Student: The target is the mitochondrial NADPH-dependent 3-demethoxyubiquinone 3-hydroxylase, an enzyme of coenzyme Q synthesis.

Its sequence is: MSGAGAIAAASVGCLRTGVPRPFSAYGRGLIIRCHSTGMTLDNINRAAVDQIIRVDHAGEYGANRIYAGQMAVLGRTSVGPVIQKMWDQEKNHLKKFNELMVAFRVRPTVLMPLWNVAGFALGAGTALLGKEGAMACTVAVEESIAHHYNNQIRMLMEEDAEKYEELLQVIKQFRDEELEHHDTGLEHDAELAPAYTLLKRLIQAGCSAAIYLSERF

The starting design, a 64-residue minibinder, is: QHHIEIALKIAIAILLFAQLILKTVEKRNKKEPSKRNKKIIKILKKIIKGTKKIIKILKKKLSQ

Predicted complex (target, then binder):
């Protein structure tokens, strides 16, 4: 069949993303240019996926702003490189959810300007308590995000683990990396923060409220 | 209604957080006075005052 290697141009814009260049001399091939497993706009619960991608994007954006605030206060200290490493991973998370938003046509939360300011203020404010405060913030936030991701993983697996395999793999990977950040915070004296238990409870209540609002707006 | 309740919870969390930072910085400034800490204390007191005003407004709206 003339599948038209020429027609393969359709793969260009959407997803040049990591498509292999195999052997096929035909360029027509039988090549799957865009490598996406299982999830398409036509085969998903669009309301659920829309909500998941929107809220997770908002959460990763907020975490990014938290690290920015921490760096503003502690970036020139010995803990600065530790914070920067975690921040670099959060940037990759945000980039991935930006890509998912485009692929599944999900709008960002209208609350982005709020999370922009609130995240930075939280990160800077906890860093003003010292390294221990900044790390306590990281522990609290990453624990909340990991719990949120676990709830999403459970929901997607109960609905159809095979259909949502690609999204599940992304969320599971990011959950594991958030737990690494959580452990890093504990390793850098998070529990020595002033009023650690109160601070953690307040931050986690804020995270729960932010997730609730971002799911709806 | 429901959104006002959520906004109120958020404002209360902000108040408690600001008060924690204020307490910590005041203790630090009392032990080792500095101009930086004094400026931070003034800013935190303004934030706390403004947040309390917002909480009062939100509580009034909930009672309507």
């Amino acid at each position: 069949m003339s599948g038209a290697g020429a027609i393969a141009a359709a793969s260009v814009g959407c997803l040049r993303t990591g498509v292999p260049r195999p052997f096929s001399a035909y360029g027509r091939g039988l090549i799957i240019r865009c490598h996406s497993t299982g999830m398409t706009l036509d085969n998903i619960n669009r309301a659920a996926v829309d909500q998941i991608i929107r809220v997770d994007h908002a959460g990763e954006y907020g975490a990014n702003r938290i690290y920015a605030g921490q760096m503003a206060v502690l970036g020139r200290t010995s803990v600065g490189p530790v914070i920067q490493k975690m921040w670099d991973q959060e940037k990759n998370h945000l980039k991935k959810f930006n890509e998912l938003m485009v692929a599944f046509r999900v709008r960002p939360t209208v609350l982005m300007p709020l999370w922009n300011v609130a995240g930075f203020a939280l990160g800077a404010g906890t860093a003003l308590l010292g390294k221990e405060g900044a790390m306590a913030c990281t522990v609290a936030v990453e624990e909340s995000i990991a719990h949120h991701y676990n709830n999403q993983i459970r929901m997607l697996m109960e609905e159809d683990a095979e259909k949502y395999e690609e999204l599940l793999q992304v969320i599971k990977q990011f959950r594991d990396e958030e737990l690494e950040h959580h452990d890093t915070g504990l390793e850098h004296d998070a529990e020595l923060a002033p009023a650690y238990t109160l601070l953690k409870r307040l931050i986690q209540a804020g995270c729960s409220a932010a997730i609730y609002l971002s799911e709806r707006f | 209604q429901h959104h006002i309740e959520i906004a109120l919870k958020i404002a209360i969390a902000i108040l408690l957080f600001a008060q924690l930072i204020l307490k910590t910085v005041e203790k630090r400034n009392k032990k080792e006075p500095s101009k930086r800490n004094k400026k931070i204390i003034k800013i935190l007191k303004k934030i706390i005052k403004g947040t309390k005003k917002i909480i009062k407004i939100l509580k009034k709206k909930l009672s309507q």

What is the site like?

Tutor: It is a mostly helical, nonpolar surface, taking in the target's Ala121 to Gly130 and Pro194 to Leu213. The binder meets it mainly with its first helix. Every structure and outcome here is computed, and none has been checked by experiment.

Student: The first trial is Leu16Lys in the binder. What happens?

Tutor: Predicted affinity decreases. Leu16, on the first helix, only grazes the target's Leu202, and with lysine there the binder cannot be placed reliably. A charge is probably unwelcome beside that leucine, even where the contact is light.

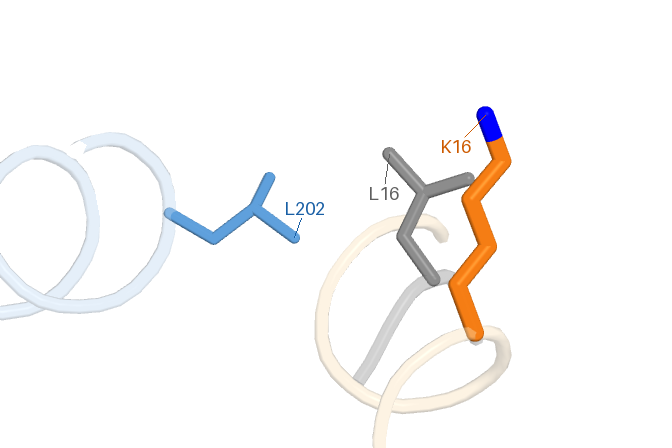
Leu16Lys is shown beside the target's Leu202, with the old side chain gray, the new one orange and target residues blue. These views use one predicted model apiece and draw its polar contacts as dashes; some don't hold up in repeat predictions, and the text doesn't count them.

Student: What about Phe17Tyr + Leu20Glu?

Tutor: This pair decreases predicted affinity relative to the start. In the first helix, Phe17 lies against the target's Leu122, Gly125, Thr126 and Leu199, while Leu20 rests on the target's Ala195. The variant's own contacts are uncertain. Burying a hydroxyl or a carboxylate without a polar partner is costly, so either swap could be responsible.

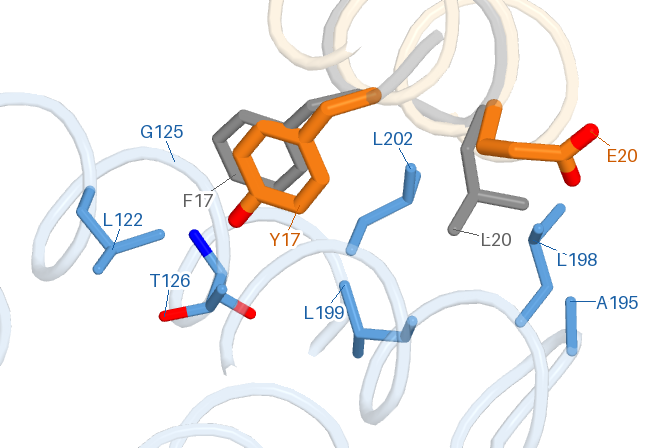
Phe17Tyr + Leu20Glu is overlaid on the earlier pose, near target residues including Leu122, Thr126, Ala195 and Leu199.

Student: How does His2Thr + Ile21Phe fare?

Tutor: Against the start, predicted affinity decreases. The binder's His2, at the tip of the first helix, has no lasting contact, whereas its Ile21 sits on the target's Gly125 and Leu129. No dependable arrangement emerges for the variant. The ring may be too bulky there, though the two swaps are not separated.

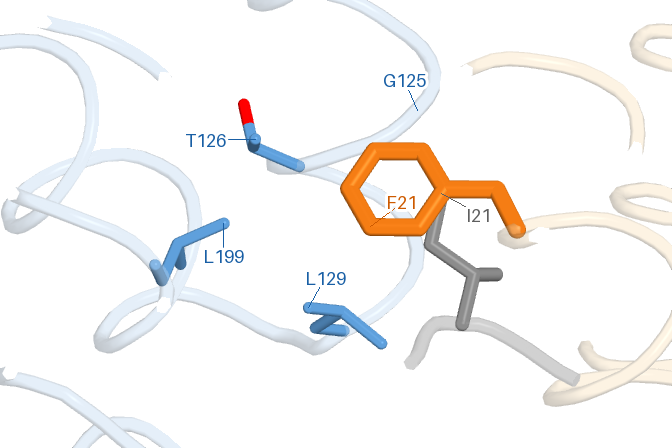
Ile21Phe appears with the target's Gly125, Thr126, Leu129 and Leu199.

Student: And Lys38Glu + Thr51Ile?

Tutor: Predicted affinity is essentially unchanged, and the start remains the best design so far. Both positions are on the binder's second helix, and neither engages the target consistently before or after. That may be why even a charge reversal is tolerated.

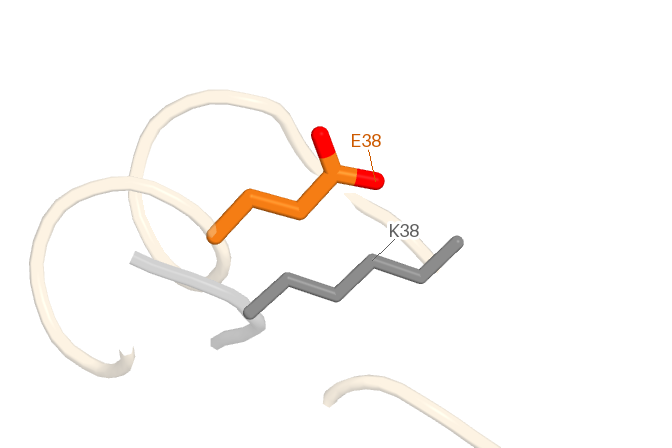
Lys38Glu is shown with no target residue near enough to draw.

Student: What does Phe17Leu do?

Tutor: It decreases predicted affinity. The ring reaches from the target's Leu122 across to Leu199, and with leucine in its place the binding geometry becomes unclear. Being nonpolar is apparently not enough: the position seems to need phenylalanine's broad, flat surface.

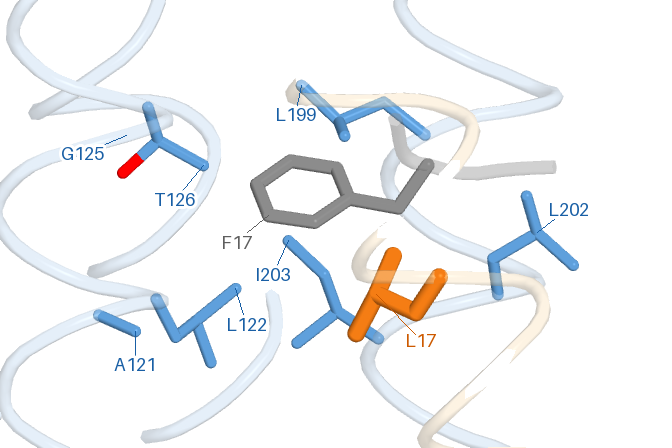
Phe17Leu is drawn among target residues including Leu122, Gly125, Thr126 and Leu199.

Student: What comes of Ile21Leu?

Tutor: A decrease in predicted affinity. Isoleucine fits against the target's Gly125 and Leu129, but the leucine variant has no trustworthy placement. These side chains are the same size, and isoleucine branches at the beta carbon, closer to the backbone, so shape probably matters here.

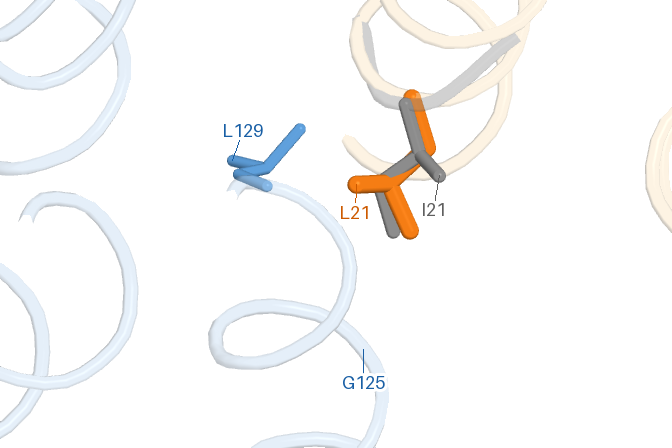
Ile21Leu is superimposed on the earlier pose beside the target's Gly125 and Leu129.

Student: What about Ile10Leu + Leu16Lys?

Tutor: Predicted affinity decreases, so the start is retained. Ile10, in the first helix, touches the target's Ala209, and Leu16 brushes the target's Leu202; where their replacements sit is unresolved. Since Leu16Lys is unfavorable alone, this says little about leucine at position 10.

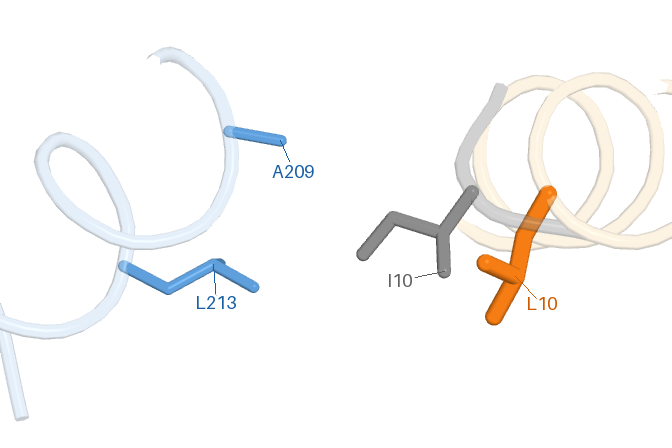
Ile10Leu is shown with the target's Ala209 and Leu213.

Student: How does Ile10Met + Glu26Gln fare?

Tutor: Predicted affinity increases, making this the best design so far. Met10 keeps the contact with the target's Ala209 and also reaches its Leu213, while the binder's His2 now leans on the target's Tyr212. Position 26, later in the first helix, has no regular partner either way. Methionine's longer, flexible chain is a plausible cause, but neither swap is tested alone. Both carry forward.

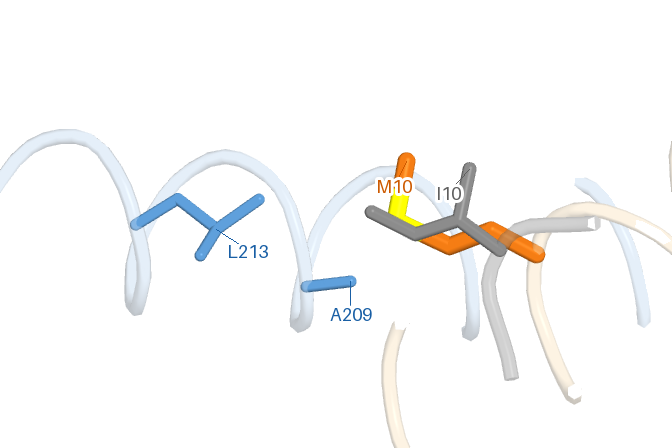
Ile10Met is shown with the target's Ala209 and Leu213.

Student: On that background, what does Ile21Met do?

Tutor: Predicted affinity decreases sharply. Ile21 here nestles against the target's Gly125, Leu128 and Leu129, and the methionine variant cannot be positioned with confidence. Glycine leaves the target's backbone exposed, and such a close approach may suit a compact side chain better than a long one.

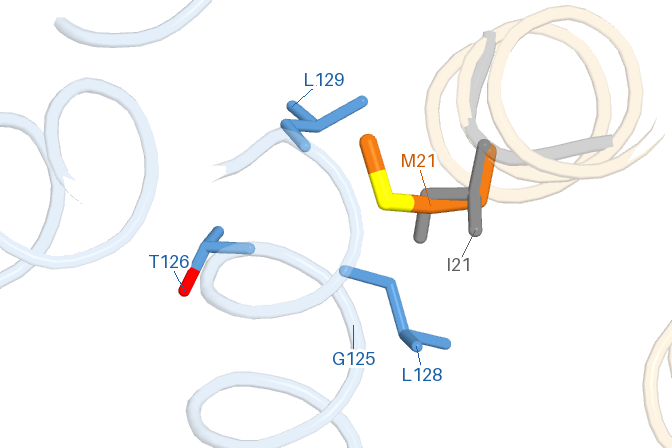
Ile21Met is overlaid on the earlier pose with the target's Gly125, Thr126, Leu128 and Leu129.

Student: And Ile40Met?

Tutor: Compared with the best design so far, predicted affinity decreases. Ile40 reaches from the second helix to the target's Leu128, and the variant gives no reliable picture of what replaces that contact. The stiffer isoleucine may hold this edge of the interface better.

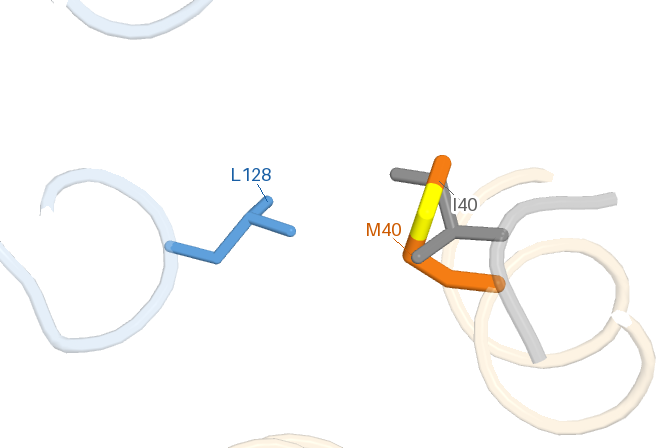
Ile40Met appears beside the target's Leu128.

Student: What happens with Leu16Ile + Ile21Val?

Tutor: There is a large increase in predicted affinity, and both swaps join the best design so far. Position 16 still meets the target's Leu202, and position 21 still meets its Gly125, Leu128 and Leu129, so the contacts alone do not explain the gain. A preference for compact, beta-branched residues at 21 would fit the results with phenylalanine, leucine and methionine, but Ile16 could equally contribute.

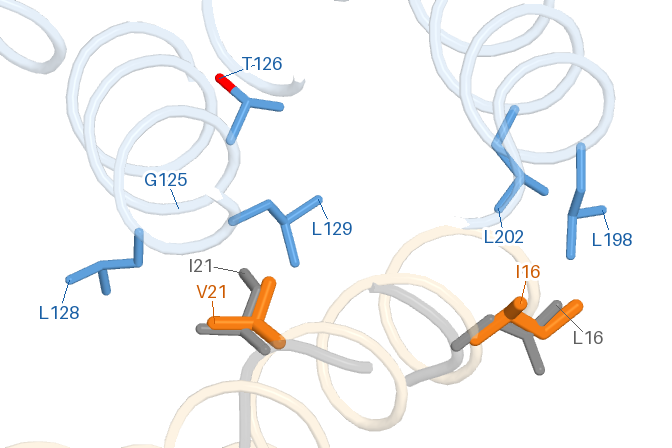
Leu16Ile + Ile21Val is drawn with target residues including Gly125, Leu128, Leu129, Leu198 and Leu202.

Student: What about Met10Ile + Lys23Thr?

Tutor: Together they decrease predicted affinity. Met10 rests on the target's Ala209, whereas isoleucine now finds no stable contact. The binder's His2 and His3 also lose their packing against the target's Tyr212 and Phe217, respectively. Position 23, on the same helix, has no steady partner in either form. I infer that methionine helps seat this end of the helix, although an effect of Lys23Thr is not excluded.

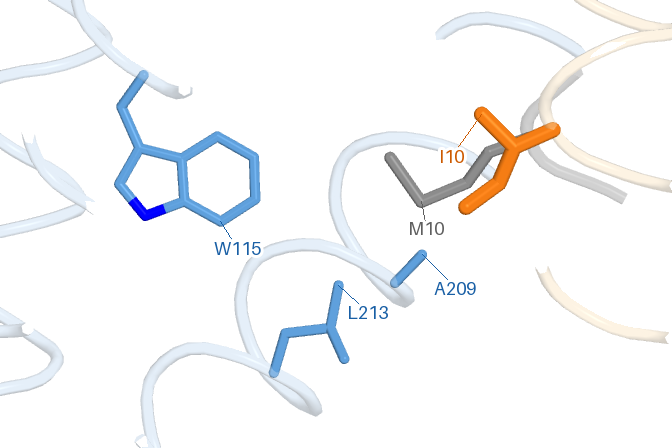
Met10Ile is shown with the target's Trp115, Ala209 and Leu213.

Student: What does Ile6Leu do?

Tutor: With this single swap, predicted affinity increases, giving a new best design so far. Ile6, early in the first helix, touches the target's Tyr212, and leucine adds its Leu213. The binder's Met10 gains the target's Ala205. A hydrogen bond to Tyr212 passes from the binder's His2 to His3, which leaves the target's Phe217. Branching farther from the backbone seems to let leucine cover this patch more fully.

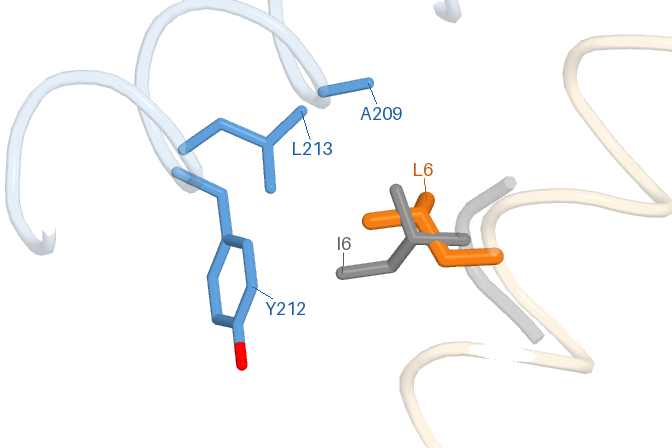
Ile6Leu appears with the target's Ala209, Tyr212 and Leu213.

Student: How does Leu6Ile + Met10Thr fare?

Tutor: Predicted affinity decreases greatly. Position 6 loses the target's Tyr212 and Leu213, position 10 loses its Ala205 and Ala209, and the hydrogen bond from the binder's His3 disappears. Leu6Ile undoes a favorable swap, and the short, polar threonine probably adds to the loss by failing to reach the alanines.

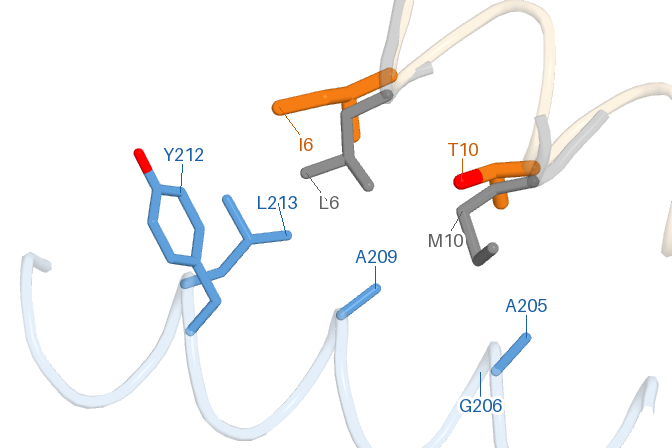
Leu6Ile + Met10Thr is drawn with the target's Ala205, Gly206, Ala209, Tyr212 and Leu213.

Student: And Leu20Lys + Val25Met?

Tutor: The result is a large decrease in predicted affinity. Leu20 lies against the target's Leu129, but lysine keeps no firm contact. Farther along the first helix, Met25 presses on the target's Leu128, which valine only skims. The binder also shifts: its His3 gains the target's Arg216 and Phe217, and its Ala7 gains Leu213, while its Met10, Ile16 and Phe17 lose the target's Ala205, Leu202 and Gly125, respectively. A charge beside the nonpolar surface may drive the shift, though the bulkier methionine could too.

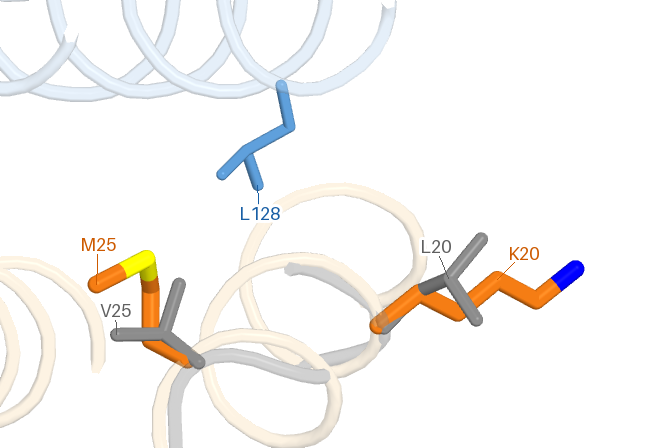
Leu20Lys + Val25Met is shown near the target's Leu128, with the old binder overlaid on the new pose.

Student: Which design is best overall?

Tutor: The one carrying Ile6Leu + Ile10Met + Leu16Ile + Ile21Val + Glu26Gln. Its predicted affinity is far above that of the start, and its interface is modelled with confidence.

Its sequence is: QHHIELALKMAIAILIFAQLVLKTVQKRNKKEPSKRNKKIIKILKKIIKGTKKIIKILKKKLSQ

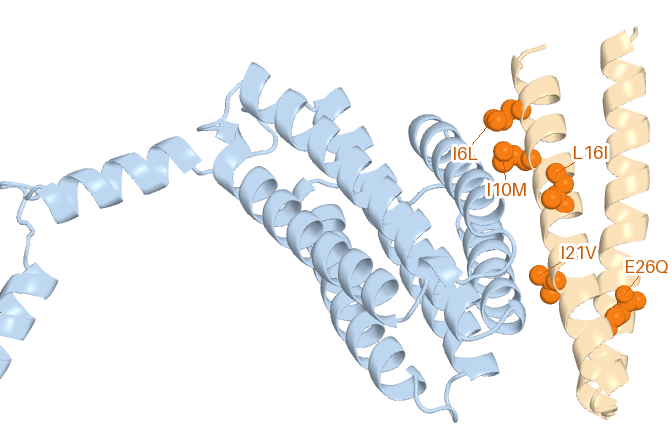
The whole final complex shows the target in pale blue and the binder in pale orange, with side chains that differ from the start as orange spheres.

Student: So what does this target want from a binder?

Tutor: The predictions favor a nonpolar helical face with well-matched shapes. At one end, the binder's Leu6 covers the target's Tyr212 and Leu213, the long Met10 reaches the target's Ala205 and Ala209, and His3 hydrogen bonds to that tyrosine. In the middle, the binder's Ile16 meets the target's Leu198 and Leu202, and its aromatic Phe17 spans the target's Leu122, Gly125, Thr126 and Leu199.

Farther along, the binder's Leu20, Val21 and Thr24 gather around the target's Leu129, with a compact, beta-branched residue apparently preferred at 21. The target's Leu128 receives packing from the binder's Ile40 and a backbone hydrogen bond from its Arg28, which no trial changes.

In the binder, the predictions disfavor lysine at 16, leucine at 17, leucine or methionine at 21, and methionine at 40. Paired swaps also argue, less firmly, against a charge at 20, tyrosine at 17, phenylalanine at 21 and shorter side chains at 10.